# Fitting a minibinder to a Pseudomonas cysteine protease

How does a small protein grip a surface where greasy and polar groups sit side by side? That was the problem posed by our target, a papain-like cysteine protease family protein from Pseudomonas. Its site mixed valines with hydroxyls, amides and lysines. Covering a valine is usually favorable, but a polar group stripped of its water needs a new partner.

Here is the target sequence, which may be one domain of the protein: MTFKMTVPKVAQDKTMSCWYAAACMVAFYREQGPRLGIPTVYAANTGVTAAQMRLLAKNEGLTDAALPVVCTAEQIEAALRQYGPLWLDGDWFGSAHIIVVTGVDTTSKEIIFNDPDGGTEKQGSVTWFNSKRYVDNPPLYQPPKS

And here is the 89-residue binder we started from: MDLKKYSGEQKLILEKLVMYGAKKDGFSEEDIDNAKKIFDEAIEAVKKGTATPSQKEDFIDLAKFFIKRMSPEDKEYLYNSFMEYVKNN

Predicted complex (target, then binder):
């Protein structure tokens, strides 16, 4: 059974801006609109660590979601239903990168995600997801506005 | 070690060794149980002959995820134990 949210696709327009494009996708799921402000590190296209990308995403208003270190497809579905789309750092394609998980199929055990590199939708197995995700920190989500 | 070639039974032994190491590394009982479910599903597909190349590769990547966190002593134990099993089976 597939669970999938409609999340606007945002392509990164600079090589080091995956975190910002992904933060926009997660935020636009709640409320479509332009992001205000451009952090200095984004404008300079300066390379940043995974920890710095996470801090920058938190400064944009994202916060921690709870997810086990090793997840089943059902737990990913529950997290998506509870939090909305998830901002996740990992070694997804051989280096540190951010993706936005938007769905999961609990029969095929596949996640559905938006990749800010190109602004495209992709799929990967839950096994792959667990093997590539950085687990030192929880995923991020946009809380509903009060 | 070339993990792609091994049988379903050989992969099951690898899973047991990997999970032994994960317990020593302090992974929670929930994370261990989730990993076992994922490994067991992949192994069943291998035994049935329905596993895709991607499923086999993803199994290996998940095993490596745990192995990378092991001490050198535990990596050596895993390697020696697995290779002894493979030699005899």
């Amino acid at each position: 059974m597939t669970f999938k949210m409609t999340v606007p696709k945002v392509a990164q327009d600079k090589t080091m801006s995956c975190w910002y494009a992904a933060a926009c996708m997660v935020a636009f799921y709640r409320e479509q609109g332009p992001r205000l402000g451009i952090p200095t590190v984004y404008a300079a296209n300066t390379g940043v660590t995974a920890a710095q990308m996470r801090l920058l995403a938190k400064n944009e208003g994202l916060t921690d979601a709870a997810l086990p270190v090793v997840c089943t497809a059902e737990q990913i579905e529950a997290a998506l239903r509870q939090y909305g789309p998830l901002w996740l750092d990992g070694d997804w394609f051989g280096s540190a990168h951010i993706i936005v998980v938007t769905g999961v199929d609990t029969t095929s055990k596949e996640i559905i995600f938006n990749d800010p590199d190109g602004g495209t939708e992709k799929q990967g197995s839950v096994t792959w997801f667990n093997s590539k995700r950085y687990v030192d920190n929880p995923p991020l989500y946009q809380p509903p506005k009060s | 070690m070339d993990l792609k070639k091994y049988s379903g039974e050989q992969k099951l032994i690898l899973e047991k060794l990997v999970m032994y190491g994960a317990k020593k590394d302090g992974f929670s009982e929930e994370d261990i149980d989730n990993a076992k479910k994922i490994f067991d599903e992949a192994i069943e597909a291998v035994k049935k002959g329905t596993a895709t190349p991607s499923q086999k590769e993803d199994f290996i990547d998940l095993a490596k995820f745990f192995i990378k966190r092991m001490s050198p002593e535990d990596k050596e134990y895993l390697y020696n134990s697995f290779m002894e099993y493979v030699k005899n089976n």

All the structures and binding outcomes that follow were computed, and none was measured.

In the starting model, the binder's second helix and the loop before it lay along the target's P68 to Q75, while its third helix met the target's S125 to V135. Each trial made one mutation in the best binder so far, which I'll call the parent sequence, and only improvements were carried forward.

## Trial 1: E41F

Swapping in E41F was predicted to leave a far weaker binder. The glutamate, on the binder's second helix, had only grazed the target's K109, and with phenylalanine the binder could not be placed reliably. Losing a negative charge near a lysine may have mattered, but so faint a contact hardly explained the drop.

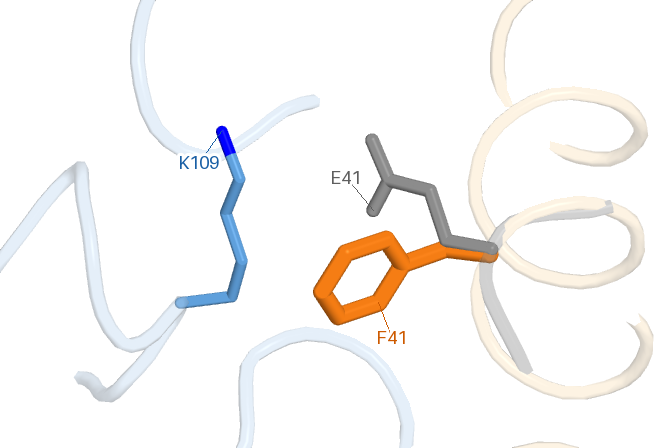
E41F laid onto the parent's pose near target K109, with the old side chain in gray, the new one in orange and the target in blue. Throughout, dashed lines are the polar contacts of just the one model drawn; only those that persist from model to model count as bonds in the text.

## Trial 2: E41I

When the binder took on E41I, its predicted engagement with the target was severely impaired. Isoleucine is nonpolar too, though smaller and branched. The glutamate's glancing contact with target K109 gave way to an uncertain complex, and again the contacts offered little explanation.

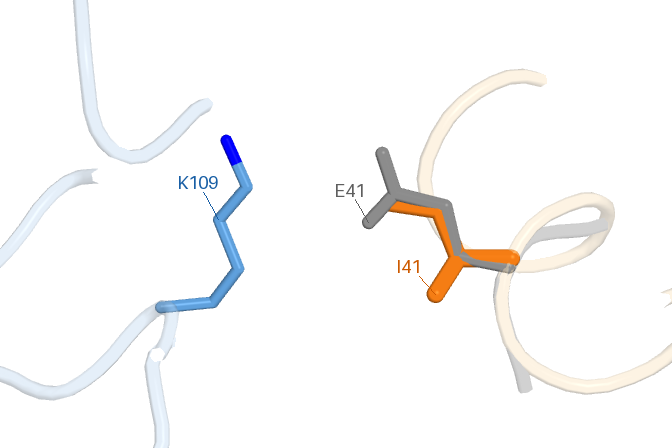
E41I beside the target's K109.

## Trial 3: L62M

The prediction for L62M placed it far below the parent sequence. This leucine, on the binder's third helix, had nestled against the target's T127, N130 and S131. Methionine is similarly greasy, yet no dependable arrangement emerged. Perhaps its flexible, unbranched chain was a poor substitute for leucine's shape.

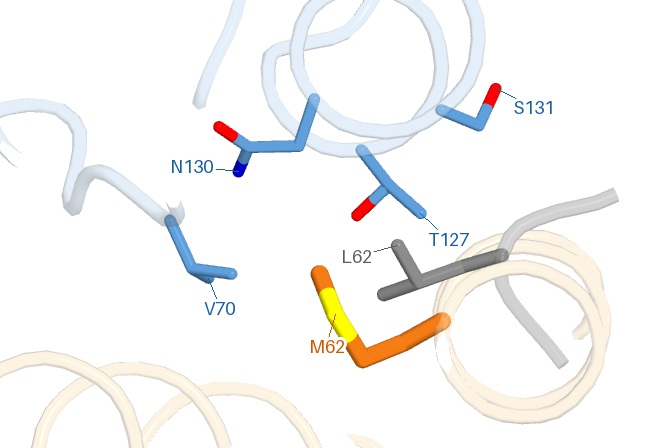
L62M with target residues V70, T127, N130 and S131.

## Trial 4: A35G

Once A35G was introduced, the binder was expected to hold the target much more loosely. The alanine had just brushed target V70, and the glycine variant had no well-defined position. Since glycine tends to destabilize helices, I suspect the cost lay in the binder's second helix more than in that small contact.

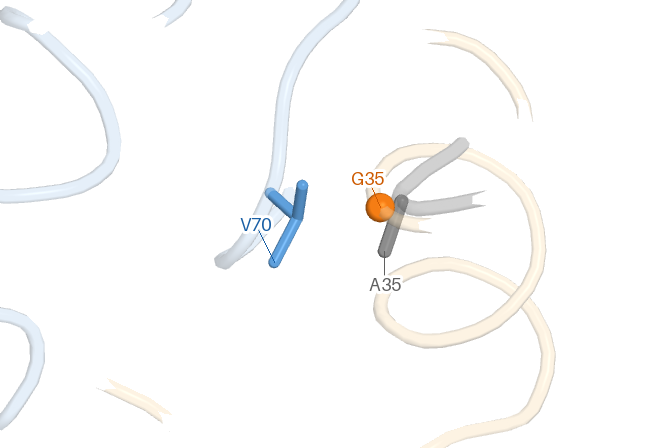
A35G superimposed on the parent's pose, near target V70.

## Trial 5: L62A

Putting in L62A left a much weaker binder in the model, with no trustworthy placement. Alanine suits a helix, but its methyl group cannot span the space that leucine filled against the target's T127, N130 and S131. Lost packing was the likely cause.

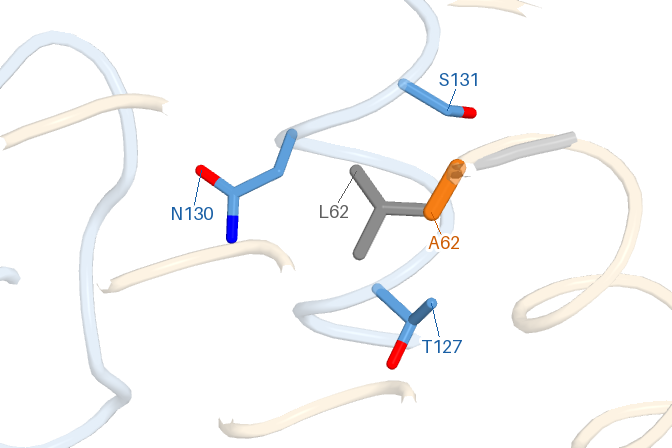
L62A overlaid on the parent's pose, with target T127, N130 and S131.

## Trial 6: N34E

With N34E, the binder's computed engagement suffered badly. From the second helix, the asparagine had hydrogen-bonded to the target's V70 backbone and Q75 while resting against V70 and T72. The variant's interface was unresolved. An amide can both donate and accept hydrogen bonds, so the longer, charged glutamate, which only accepts, probably could not sustain that network.

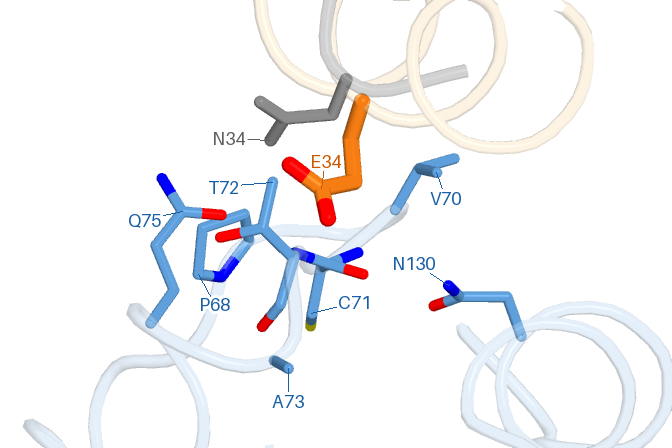
N34E set on the parent's pose, among target P68, V70, C71, T72, A73, Q75 and N130.

## Trial 7: F27Y

F27Y landed far beneath the parent sequence in predicted binding. The phenylalanine, in a binder loop, had leaned on the target's V69. Tyrosine added only a hydroxyl, yet the docking became uncertain. That polar group may have been unwelcome at a hydrocarbon contact.

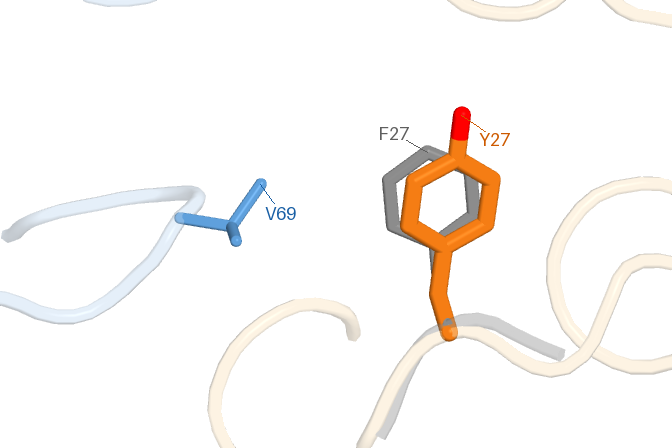
F27Y laid over the parent's pose, next to target V69.

## Trial 8: F65D

Once it carried F65D, the binder was modelled as binding far more loosely. The ring, on its third helix, had covered the target's S131 and V135, and no reliable complex remained without it. Aspartate presumably gave up that nonpolar cover while bringing a charge that is costly to bury.

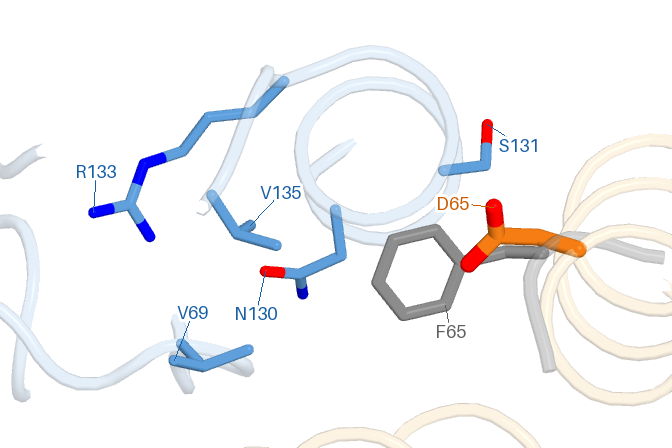
F65D in the parent's pose, with target V69, N130, S131, R133 and V135.

## Trial 9: F27M

Substituting F27M gave what was predicted to be a far weaker binder. Methionine kept the loop position nonpolar, but nothing dependable replaced the contact with target V69. Taken with the tyrosine result, this suggested a preference for a flat ring with no polar tip.

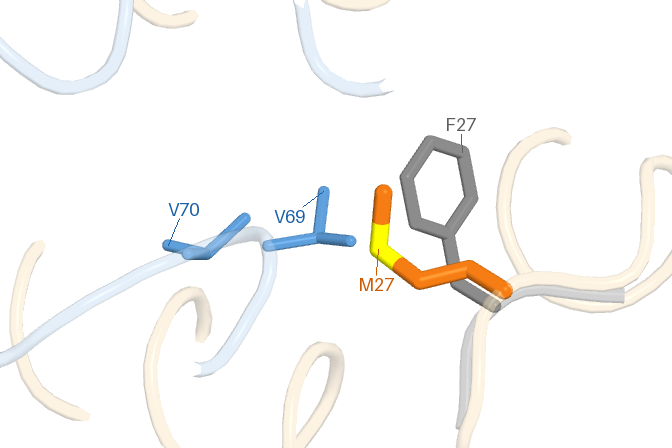
F27M beside target V69 and V70.

## Trial 10: D31M

When the binder took on D31M, its expected engagement fell sharply. The aspartate, on the second helix, had sat against the target's V69 and V70 and hydrogen-bonded to their backbone. Methionine might look like a natural partner for valines, but the complex became ill-defined, plausibly because those backbone bonds were lost.

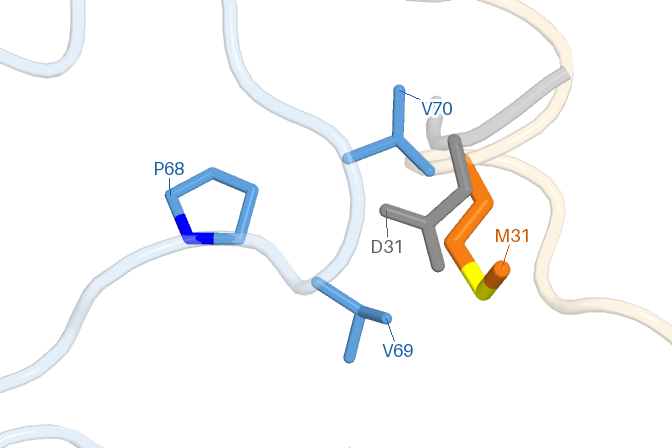
D31M with target P68, V69 and V70.

## Trial 11: I38T

The calculation put I38T far below the parent sequence. The isoleucine, on the binder's second helix, had pressed against target T127, whereas the variant found no convincing placement. Threonine keeps the branching but is smaller and more polar, so it probably offered too little hydrocarbon.

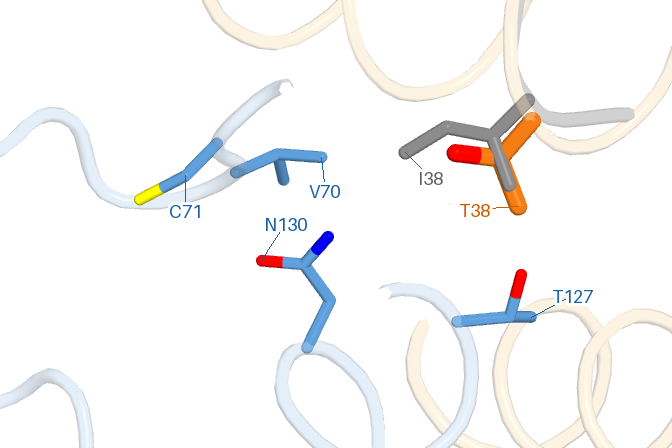
I38T superimposed on the parent's pose, with target V70, C71, T127 and N130.

## Trial 12: I38K

With I38K in place, the predicted grip was much looser. The fit against target T127 again gave way to an uncertain interface. Lysine has plenty of length, but it is flexible and charged, and both replacements pointed toward a need for compact, nonpolar bulk.

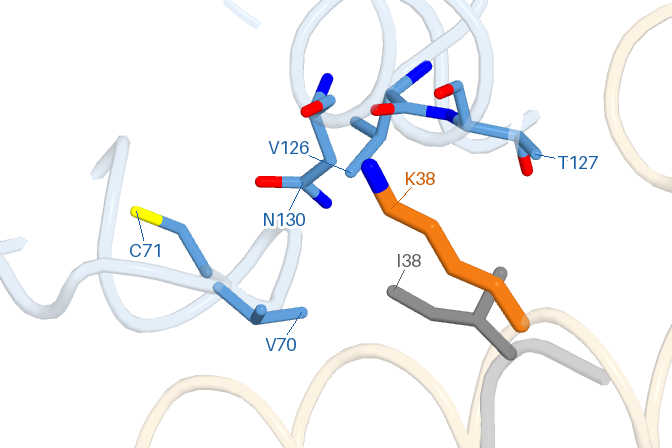
I38K overlaid on the parent's pose, with target V70, C71, V126, T127 and N130.

## Trial 13: E41W

Swapping in E41W produced a far weaker binder by prediction. The glutamate had scarcely reached target K109, and with tryptophan the binder's position was unclear. Nonpolar side chains of quite different sizes had now fared alike on this parent sequence, for reasons the contacts did not reveal.

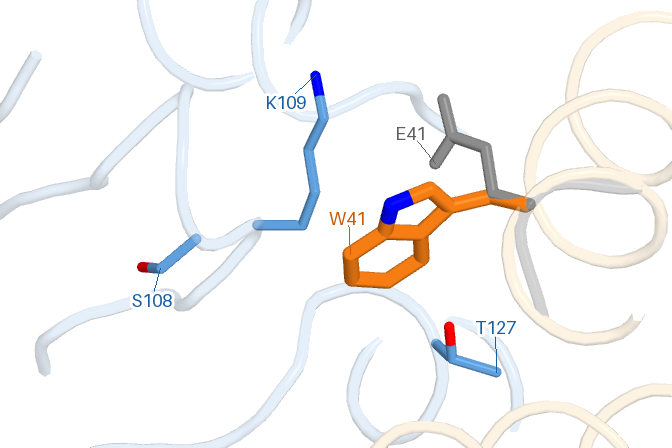
E41W set on the parent's pose, near target S108, K109 and T127.

## Trial 14: L62V

Given L62V, the binder's modelled engagement was greatly impaired. Leucine's packing against the target's T127, N130 and S131 had no clear counterpart in the variant. Valine is shorter and branches closer to the backbone, which may have cost both reach and helix stability.

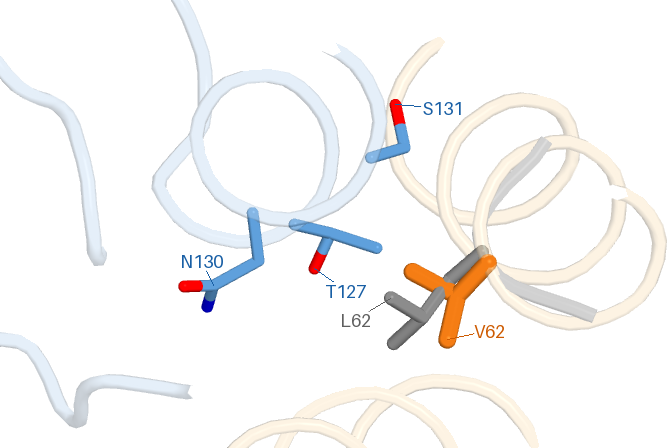
L62V laid over the parent's pose, with target T127, N130 and S131.

## Trial 15: K11F

The prediction for K11F placed it above the parent sequence. Position 11 lay on the binder's first helix, where neither lysine nor phenylalanine kept any consistent contact with the target. The ring may have steadied the binder's own fold, but the interface contacts could not explain the gain. K11F was carried forward into the new parent sequence.

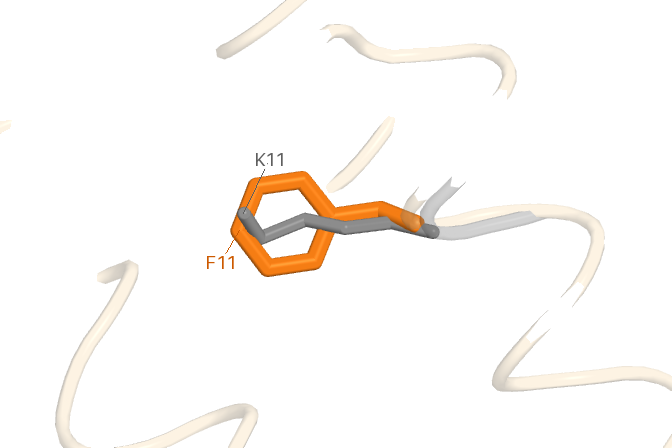
K11F, with no target residue near enough to be drawn.

## Trial 16: D31Y

Once D31Y was added, the binder was expected to bind far more loosely, even with F11 present. The aspartate's hydrogen bonding to the target backbone at V69 and V70 gave way to an unsettled complex. As with methionine, a bulky side chain seemed unable to stand in for a short hydrogen-bond acceptor.

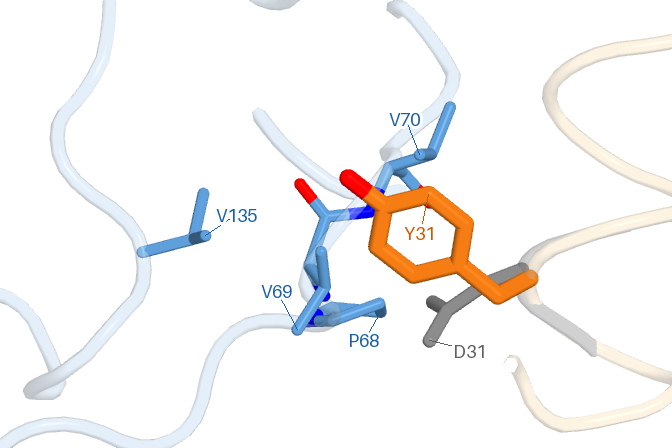
D31Y in the parent's pose, with target P68, V69, V70 and V135.

## Trial 17: E41F

Swapping in E41F, this time alongside K11F, left a binder predicted to be stronger. Where glutamate had only skimmed the target's K109, phenylalanine now lay against it, plausibly using the hydrocarbon stretch of the lysine. The mutation joined the parent sequence.

Remember that this same mutation had fared very badly in trial 1. The only difference was K11F, so the benefit depended on that background. Perhaps a better-settled binder could hold the ring where it was useful.

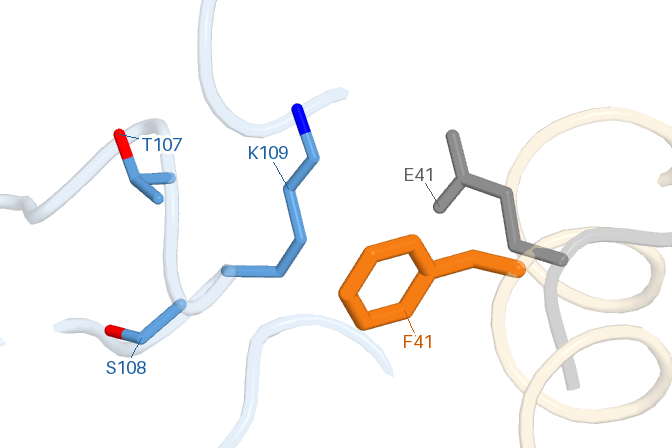
E41F with target T107, S108 and K109.

## Trial 18: L62N

When the binder took on L62N, its predicted engagement was heavily impaired, and its placement became doubtful. Asparagine is roughly leucine's shape, and the target's T127, N130 and S131 are all polar, so you might have expected a match. The leucine had probably been using their carbon atoms as a packing surface, a job for which an amide is poorly suited.

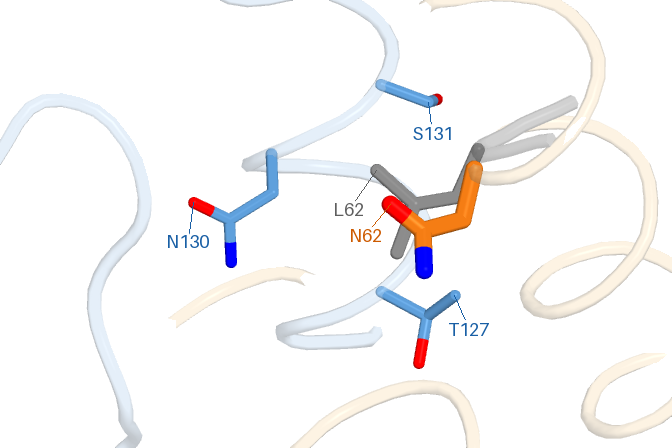
L62N superimposed on the parent's pose, with target T127, N130 and S131.

## Trial 19: E30K

The calculation put E30K about level with the parent sequence. The glutamate, on the binder's second helix, had rested on target P68 and hydrogen-bonded to target Q75, while lysine made only slight contact with Q75. Those interactions apparently contributed little, perhaps because water competed for them. The parent sequence kept E30.

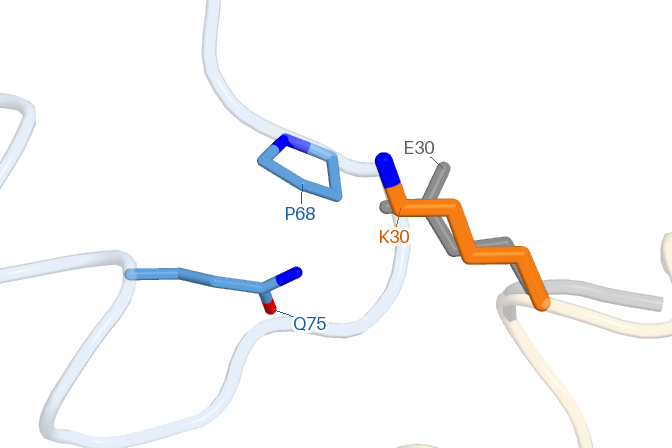
E30K beside target P68 and Q75.

## The final design and what this target wants

The best design carried K11F and E41F, and its predicted binding was far better than that of the start, with a confidently modelled interface.

Here is its sequence: MDLKKYSGEQFLILEKLVMYGAKKDGFSEEDIDNAKKIFDFAIEAVKKGTATPSQKEDFIDLAKFFIKRMSPEDKEYLYNSFMEYVKNN

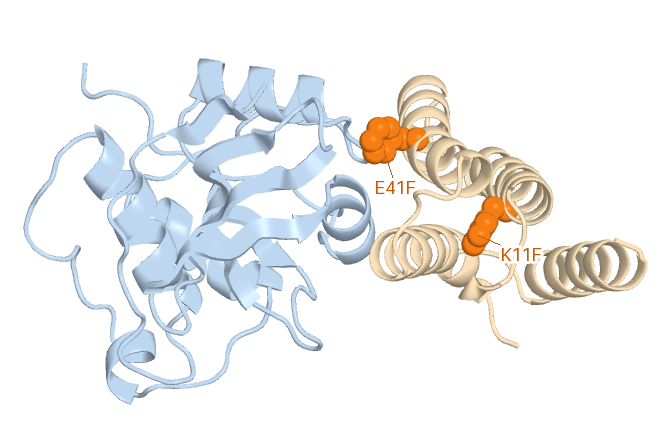
The whole final complex, with the target in pale blue, the binder in pale orange and the K11F and E41F side chains as orange spheres.

So what did the predictions favor? Along the target's V69 and V70, they favored short polar side chains that could bond to the backbone. In the final model, the binder's D31 and N34 both hydrogen-bonded to the backbone of target V70, and N34 also reached target Q75.

Around those bonds, they favored nonpolar side chains of particular shapes: the binder's F27 on target V69, I38 on target T127, F65 on target S131 and V135, and L62 against target T127, N130 and S131. That leucine tolerated none of the replacements tried. The binder's D58 hydrogen-bonded to target S125, D61 formed a salt bridge with target K132, and F66 covered target V70, though no trial tested their importance.

Elsewhere in the binder there was more freedom. Position 30 tolerated a charge reversal, phenylalanine at 11 helped without steady target contact, and phenylalanine at 41 helped only in its company.

The predictions argued against trading the backbone-bonding residues for longer ones, putting glycine at position 35, and shrinking, reshaping or adding polarity to the nonpolar contacts. They favored keeping that center intact and seeking gains outside it.